The target is a ParB/Sulfiredoxin domain-containing protein from Bacillaceae, and the binder is a small helical protein of 93 residues.

Target sequence: MKLMKLSPAFKPCQPVEGEEVFANGVIRWNISKMQEYIDAHPEEIEFKQMEMKLLTNEYTNIDLDHVPTVDLSTPIILVEFNPKIQDHLIDGRHRVTRARELGVTTLPAYKLTRDQHILFLASQTGYEAYVRYWNEKARNWYEDERKR

Starting binder sequence: GVADFVGVDFGEEFLKNKEELDKLLDYFESLKDELRAGREITDDDKEVIKNFAKGAADYDKNISSNFVDQFNVFEPEDIAQMAVGVVEYLLKQ

Predicted structure:
């Protein structure tokens, strides 16, 4: 796995009021701008039918009234989150919940690479934290492969 | 170890205390290394992480506690590493 270097060209994708955010700790992604990018550059984004059995996330904060209203034809968003988690759900948790209820076996999905999704990191601090996180996981992955 | 932080109120007074944050950082760094080495995460470890992350998220709008509910998605060492990142951020404030 290739280590990341901080890019002096990085510009924070700060969310404005009404935009959706995915966040873990101090690392935040602007989901609304990510969706705009996907809509504008469909030829640059991998599209696939994601097998539901591979989506093992348990989600909190599910609005049960919203679940039956979702449109399962709207693709979910997956990202390369770290070297081991290559299909991490970053948007579409209500669609995944509904698909599970109905026994649906696949959902349409966009998949963003590491270099694609980091464009939507919301702050310089989050970007720097993500780079450190990725690099630690990549080094650990390399060490684990050497022991095989 | 974990006993030093069970039941702690992770409010503003704690989160502004650099000496306490340094001790917490040491705990989370050690936990991360132990979990990577194959040790099982305990309920006390999870409780400390959850309470810290939620207290930090209440204190600073740039902090999210989402990761504390994702032990079935992330490896336990990843959860500890995310907690390390939160403490490091607070130490720089």
């Amino acid at each position: 796995m290739k280590l990341m270097k901080l890019s002096p060209a990085f510009k924070p994708c700060q969310p404005v009021e009404g935009e959706e955010v995915f966040a873990n700790g101090v690392i935040r992604w602007n989901i609304s701008k990510m969706q705009e990018y996907i809509d504008a550059h469909p030829e640059e984004i991998e599209f696939k039918q994601m097998e539901m059995k591979l989506l093992t996330n348990e989600y909190t904060n599910i609005d049960l009234d919203h679940v039956p209203t979702v449109d399962l034809s709207t693709p979910i968003i997956l990202v390369e989150f770290n070297p081991k988690i290559q299909d991490h759900l970053i948007d579409g948790r209500h669609r995944v919940t509904r698909a599970r209820e109905l026994g649906v076996t696949t959902l349409p999905a966009y998949k963003l690479t590491r270099d694609q999704h980091i464009l939507f990191l919301a702050s310089q601090t989050g970007y720097e934290a993500y780079v450190r996180y990725w690099n630690e996981k990549a080094r650990n992955w390399y060490e684990d492969e050497r022991k095989r | 170890g974990v006993a030093d932080f069970v039941g702690v109120d992770f409010g503003e007074e704690f989160l502004k205390n650099k000496e306490e944050l340094d001790k917490l950082l040491d705990y989370f760094e050690s936990l991360k290394d132990e979990l990577r080495a194959g040790r099982e995460i305990t309920d006390d470890d999870k409780e400390v992480i959850k309470n810290f992350a939620k207290g930090a998220a209440d204190y600073d709008k740039n902090i999210s506690s989402n990761f504390v509910d994702q032990f079935n998605v992330f490896e336990p060492e990843d959860i500890a590493q995310m907690a390390v990142g939160v403490v490091e951020y607070l130490l720089k404030q």

Every structure and every outcome described here is computed from modelled interfaces; none of it has been measured at the bench.

In the starting model, the binder meets the target along three stretches. A long loop, from about Ser64 to Glu75, lies against the target's strand residues Phe22 to Asn24 and its loop residues Thr56 to Thr60. The binder's helix 4 follows, with Asp78, Gln81 and Met82 facing target residues such as Tyr133, Glu136 and Lys137. Helix 2 adds Lys32 and Arg36, which reach the acidic and polar side of the target around Glu136 and Asn140. Each round below makes one swap in the parent sequence, meaning the best design so far, and asks how the modelled interface responds.

Round one is p.Val73Glu, in the binder's loop just before helix 4. The swapped design is a better predicted binder and becomes the new parent sequence. Val73 only packs against the target's Asn57. Glu73 hydrogen-bonds to Asn57 through both its backbone and its side chain, and its side chain also hydrogen-bonds to the target's His88 and packs on Ile85 and His88. A likely reason is that a charged, polar side chain suits these polar neighbours better than a greasy one.

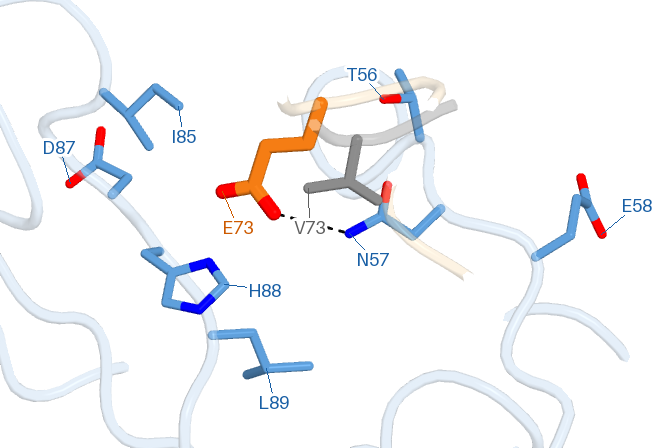
Close-up of p.Val73Glu, with the old side chain gray, the new one orange, and target residues including Asn57, Ile85 and His88 in blue. Here and below, any dashes link polar atoms that lie close in one sampled model; the description keeps to bonds found in a majority of the models.

Round two is p.Phe67Met, in the middle of the same binder loop. It ranks worse, so the parent sequence stands. Phe67 packs on the target's Asn24 and Gly25, while Met67 keeps only a faint touch on Gly25. The flat aromatic ring probably covers this patch better than a thin, flexible chain. Binder residues Lys32 and Gln81 also lose their packing on the target's Glu136, which may contribute.

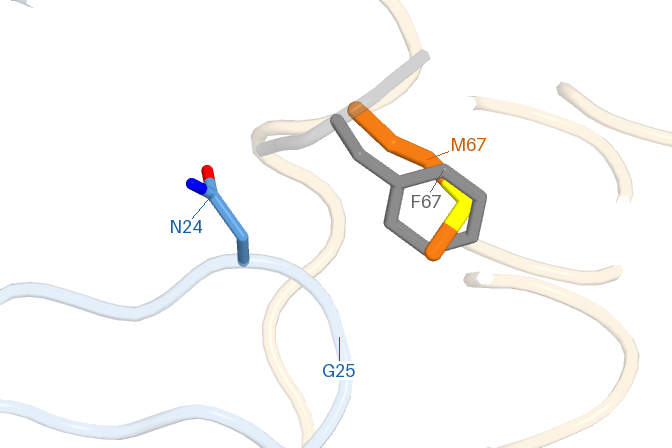
Close-up of p.Phe67Met beside target residues Asn24 and Gly25.

Round three returns to the first site with p.Glu73Lys, reversing the charge. The modelled interface deteriorates sharply, and the swap is dropped. Lys73 still packs on the target's Asn57, but the hydrogen bonds to Asn57 and His88 are gone, as is the packing on Ile85 and His88. The site seems to favor a negative charge over a positive one. Nearby, the binder's Asn66 also loses its packing on the target's Phe22 and Arg93.

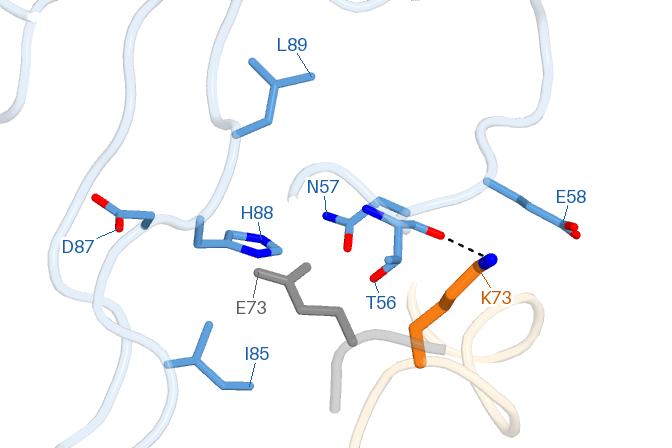
Close-up of p.Glu73Lys near target residues Asn57, Ile85 and His88.

Round four is p.Asn62Phe, at the start of the binder's contact loop. It ranks about level with the parent sequence, which is kept. Asn62 barely meets the target, whereas Phe62 packs on the target's Val26, Arg28, Ser123 and Thr125, and its backbone hydrogen-bonds to Arg28. So much new contact without a predicted gain is a useful warning. The binder's Arg36 loses its salt bridge to the target's Asp144 and a hydrogen bond to the backbone of Asn140, which may cancel the benefit.

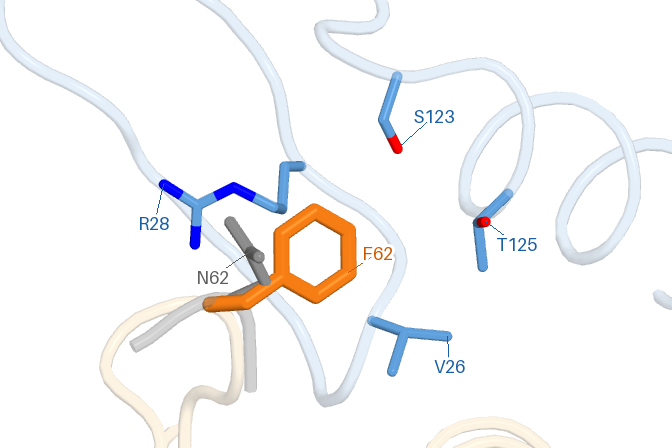
Close-up of p.Asn62Phe among target residues Val26, Arg28, Ser123 and Thr125.

Round five is p.Glu88Asp, on helix 4 of the binder. Predicted binding is essentially unchanged, and the parent sequence stays. Glu88 forms a salt bridge with the target's Arg132; the shorter Asp88 scarcely reaches it. Since the negative charge remains in the neighbourhood, some of the attraction may survive the lost contact.

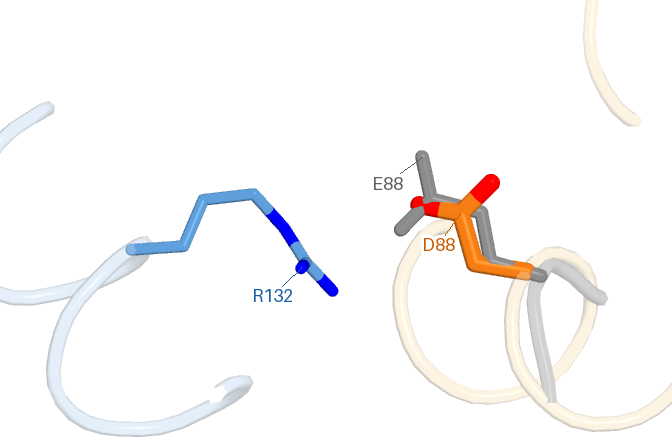
Close-up of p.Glu88Asp facing target residue Arg132.

Round six is p.Glu73Gln, which keeps the side chain's length but removes its charge. By the model it is much less likely to bind, and it is not carried forward. Gln73 still hydrogen-bonds to the target's Asn57 and packs on it, but it loses its backbone hydrogen bond there and all its contacts with Ile85 and His88. Length alone therefore does not appear to be enough; the negative charge seems to matter too.

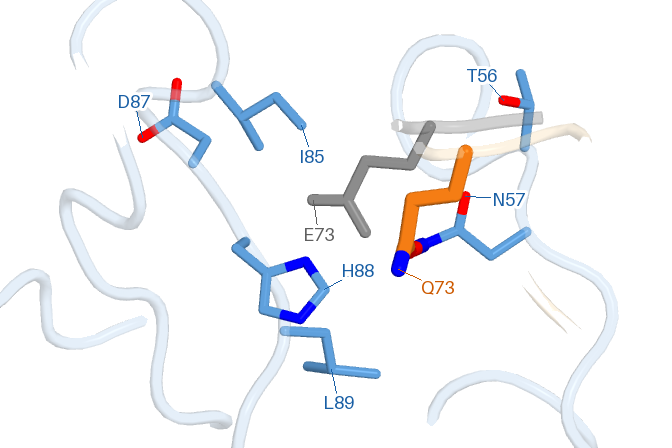
Close-up of p.Glu73Gln near target residues Asn57, Ile85 and His88.

Round seven is p.Gln70Ala, which trims a polar side chain in the binder's loop. The result is a near tie, and the parent sequence is retained. Gln70 hydrogen-bonds to the target's Asn24 and packs on Asn57; Ala70 is too short to do more than graze Asn57. New contacts elsewhere, including a salt bridge from the binder's Glu29 to the target's Arg132, may make up for the loss.

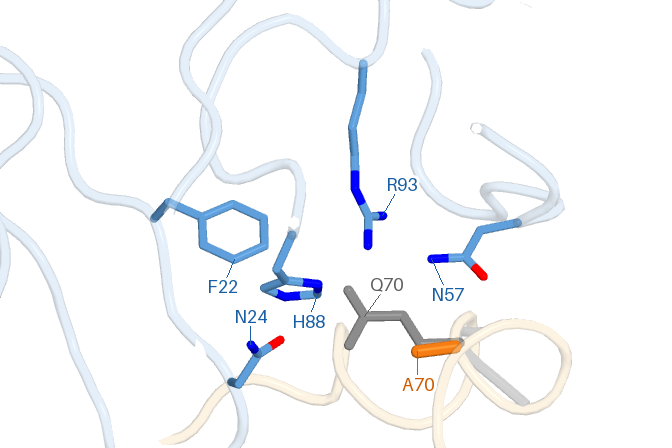
Close-up of p.Gln70Ala near target residues Asn24, Asn57 and Arg93.

Round eight is p.Ser65Ala, another small trim in the loop. The model sees no real difference, so nothing is carried forward. Ser65 only brushes the target's Asn61, and Ala65 has no lasting contact with the target. With so little interaction to lose, a neutral result is unsurprising.

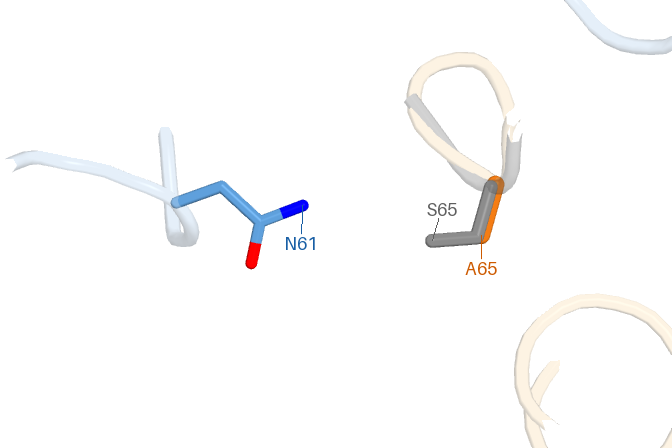
Close-up of p.Ser65Ala beside target residue Asn61.

Round nine is p.Asn66Tyr, which places a large aromatic residue in the loop. This swap is predicted to impair binding, and the parent sequence remains. Asn66 packs on the target's Phe22 and Arg93, and its side chain hydrogen-bonds to Asn61 and to the backbone of Ala23. Tyr66 keeps the packing and extends it to Asn24 and Tyr59, but loses both hydrogen bonds. The added bulk probably does not repay the lost polar contacts.

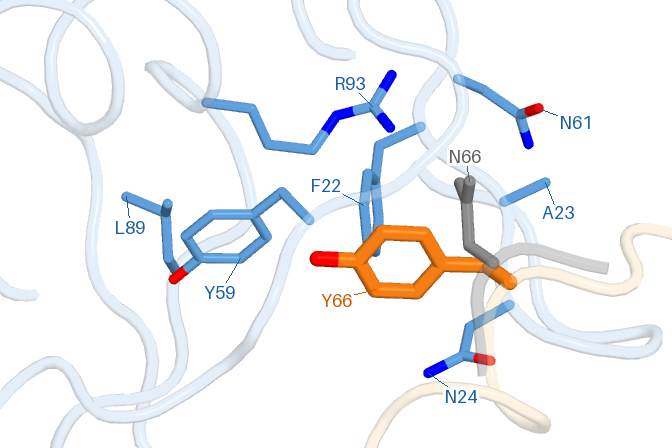
Close-up of p.Asn66Tyr among target residues Phe22, Ala23, Tyr59, Asn61 and Arg93.

Round ten is p.Glu88Ile, revisiting the acidic position on helix 4. It makes a poorer predicted binder and is set aside. Like Asp88, Ile88 loses the salt bridge to the target's Arg132, but Ile88 also removes the negative charge. Putting a greasy side chain beside an arginine is a plausible reason for the difference. Other losses, such as the hydrogen bond between the binder's Asp78 and the target's Tyr133, may add to it.

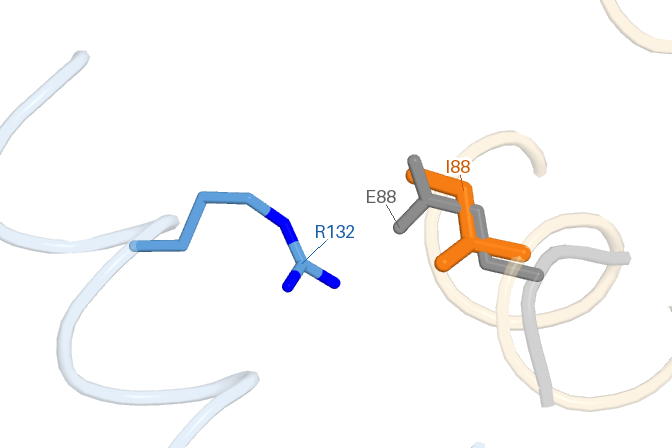
Close-up of p.Glu88Ile facing target residue Arg132.

Round eleven is p.Gln81Phe, further up helix 4. It ranks about the same, leaving the parent sequence in place. Gln81 packs on the target's Tyr133 and Glu136 and hydrogen-bonds to Glu136. Phe81 gives up that hydrogen bond but adds packing on Arg132. The exchange of a polar contact for a greasy one appears roughly even.

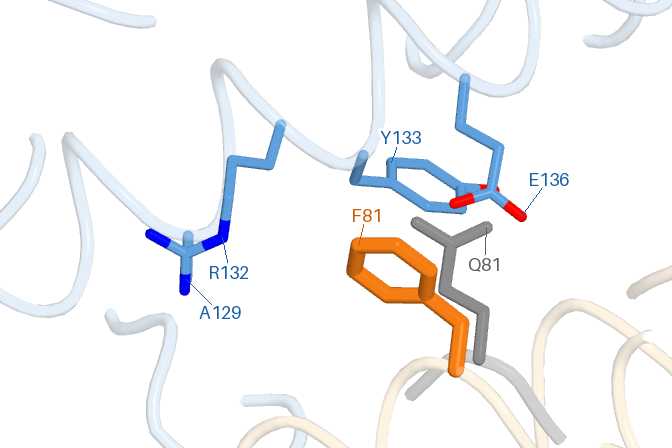
Close-up of p.Gln81Phe among target residues Arg132, Tyr133 and Glu136.

Round twelve is p.Glu29Tyr, on helix 2 of the binder. Predicted binding hardly moves, and the swap is not kept. Neither Glu29 nor Tyr29 holds a steady contact with the target, so the side chain probably sits too far out for its chemistry to count.

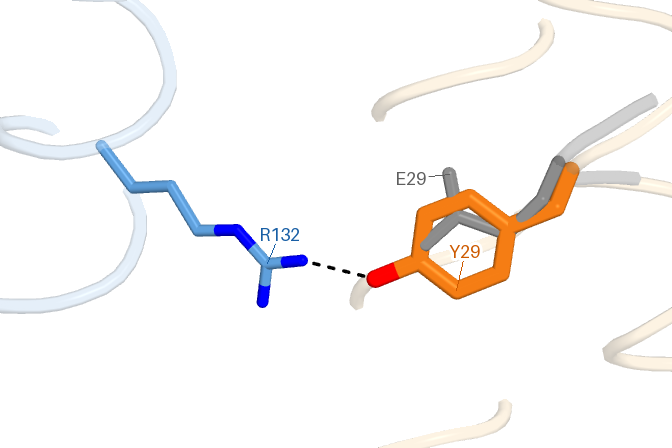
Close-up of p.Glu29Tyr, with target residue Arg132 drawn.

Round thirteen is p.Glu73Asp, which keeps the charge but shortens the side chain. The design ranks far worse, and Glu73 stays. Remarkably, Asp73 keeps the hydrogen bonds to the target's Asn57 and His88; what it loses directly is the packing on Ile85. The shorter reach may explain part of the drop, though such a large penalty is not fully accounted for by these contacts. The binder's Asn66 and Asp69 also lose packing on the target.

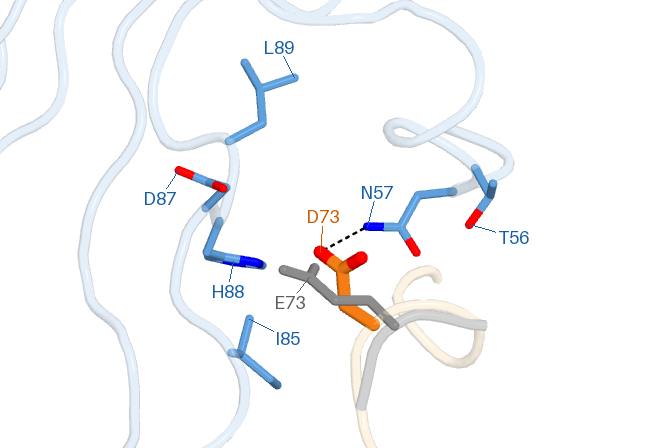
Close-up of p.Glu73Asp near target residues Asn57, Ile85 and His88.

Round fourteen is p.Ser64His, where the binder's loop runs beside a target strand. The modelled interface worsens greatly, and the parent sequence is unchanged. Ser64 hydrogen-bonds through its side chain to the backbone of the target's Ala23, and its backbone pairs with that of Gly25. His64 keeps the backbone pairing and packs on Ala23 and Arg28, but loses the side-chain hydrogen bond. Its bulk is probably a poor fit so close to the strand.

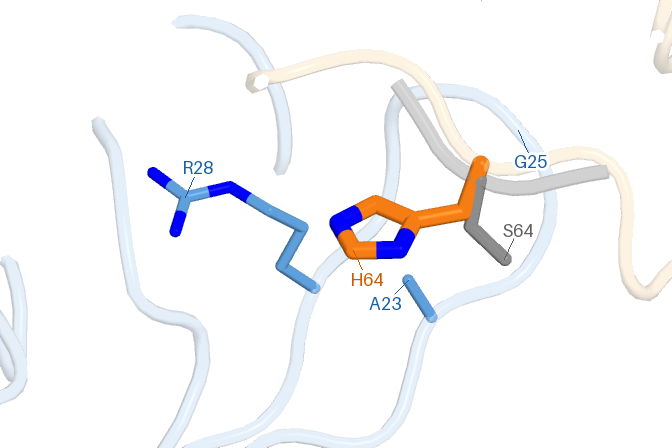
Close-up of p.Ser64His beside target residues Ala23, Gly25 and Arg28.

Round fifteen is p.Tyr89Leu, on helix 4. It is less likely to bind, by the model, and is not adopted. Tyr89 packs on the target's Val26 and Thr125, while Leu89 holds only Val26. The smaller, non-aromatic side chain probably covers less of the surface. Contacts from the binder's helix 2 to the target also weaken, so the blame may be shared.

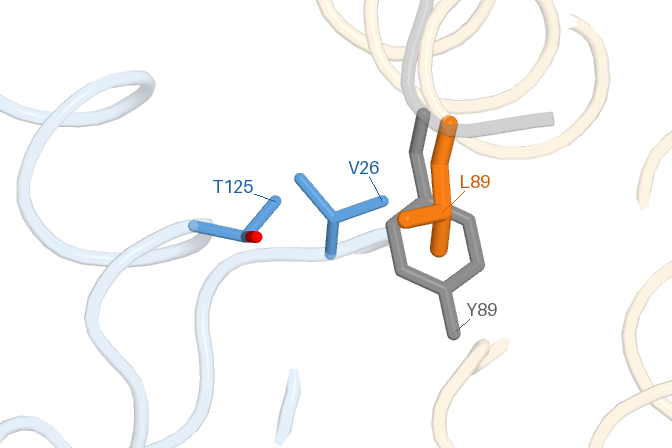
Close-up of p.Tyr89Leu near target residues Val26 and Thr125.

Round sixteen is p.Ser64Gly, which removes the side chain at the strand-facing position. The swap is predicted to improve binding, and the design becomes the new parent sequence. Gly64 loses the side-chain hydrogen bond to the backbone of the target's Ala23 but keeps its backbone pairing with Gly25. The binder's Asn66 gains a backbone-to-backbone hydrogen bond with Ala23, and Phe67 gains a backbone one to Asn24. With no side chain in the way, the loop may settle more closely along the strand.

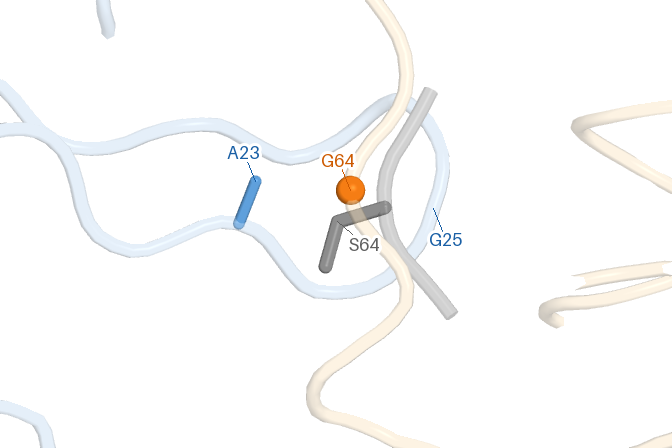
Close-up of p.Ser64Gly beside target residues Ala23 and Gly25.

Round seventeen is p.Gln81Met, tested on the new parent sequence. It comes out about equal, so Gln81 is kept. Gln81 now only skims the target's Tyr133 and Glu136, and Met81 packs on both. As with Phe81, extra greasy contact here brings no predicted gain, perhaps because the surroundings are partly polar and charged.

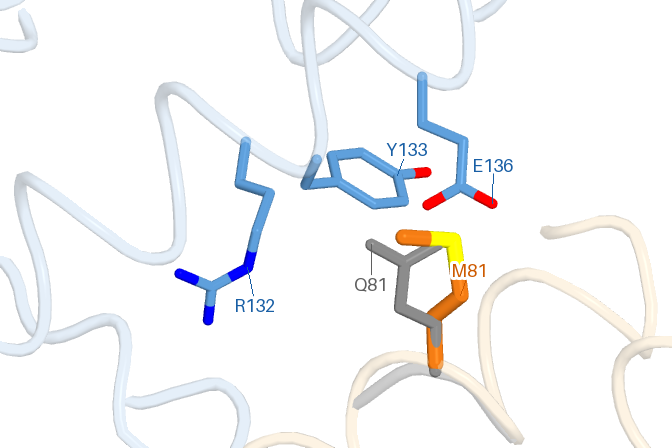
Close-up of p.Gln81Met near target residues Arg132, Tyr133 and Glu136.

The best design overall is therefore the parent sequence from round sixteen, p.Val73Glu/p.Ser64Gly relative to the start. It is a far better predicted binder than the starting design.

Final binder sequence: GVADFVGVDFGEEFLKNKEELDKLLDYFESLKDELRAGREITDDDKEVIKNFAKGAADYDKNIGSNFVDQFNEFEPEDIAQMAVGVVEYLLKQ

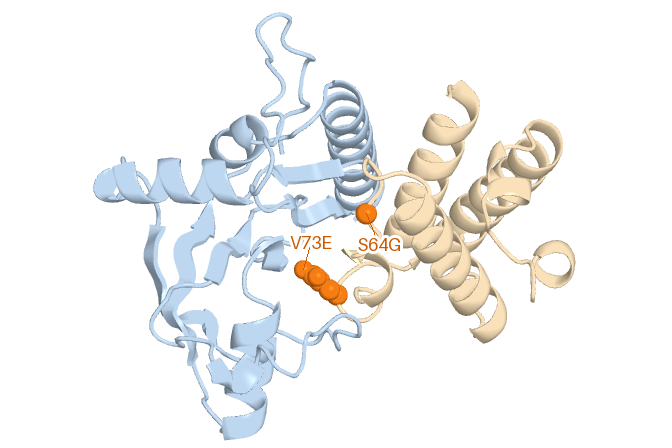
The whole final complex, with the target in pale blue, the binder in pale orange, and the side chains that differ from the start as orange spheres.

What the predictions favor is a binder whose loop does most of the work. Position 73 is the most demanding: it wants glutamate, with both its charge and its length, against the target's Asn57, Ile85 and His88. Valine ranks lower there, and lysine, glutamine and aspartate all rank far lower. Position 64 wants to be tiny, with glycine ahead of serine and histidine far behind, so that the backbone can pair with the target's strand.

Between them, Asn66 is best left polar and compact, and Phe67 aromatic. On helix 4, tyrosine is favored over leucine at position 89, and an acidic residue over isoleucine at position 88, near the target's Arg132. These four lessons are less certain, since each rests on one or two swaps and contacts elsewhere often shift too.

Positions 29, 62, 65, 70 and 81 tolerate the swaps tried, so they look like poor places to seek large gains. The binder's acidic residues Glu75, Glu77 and Asp78 form salt bridges with the target's lysines in the final model; they are untested here, but keeping them is sensible. Above all, avoid bulk beside the strand, avoid losing the negative charge at position 73, and do not assume that more contact means better predicted binding.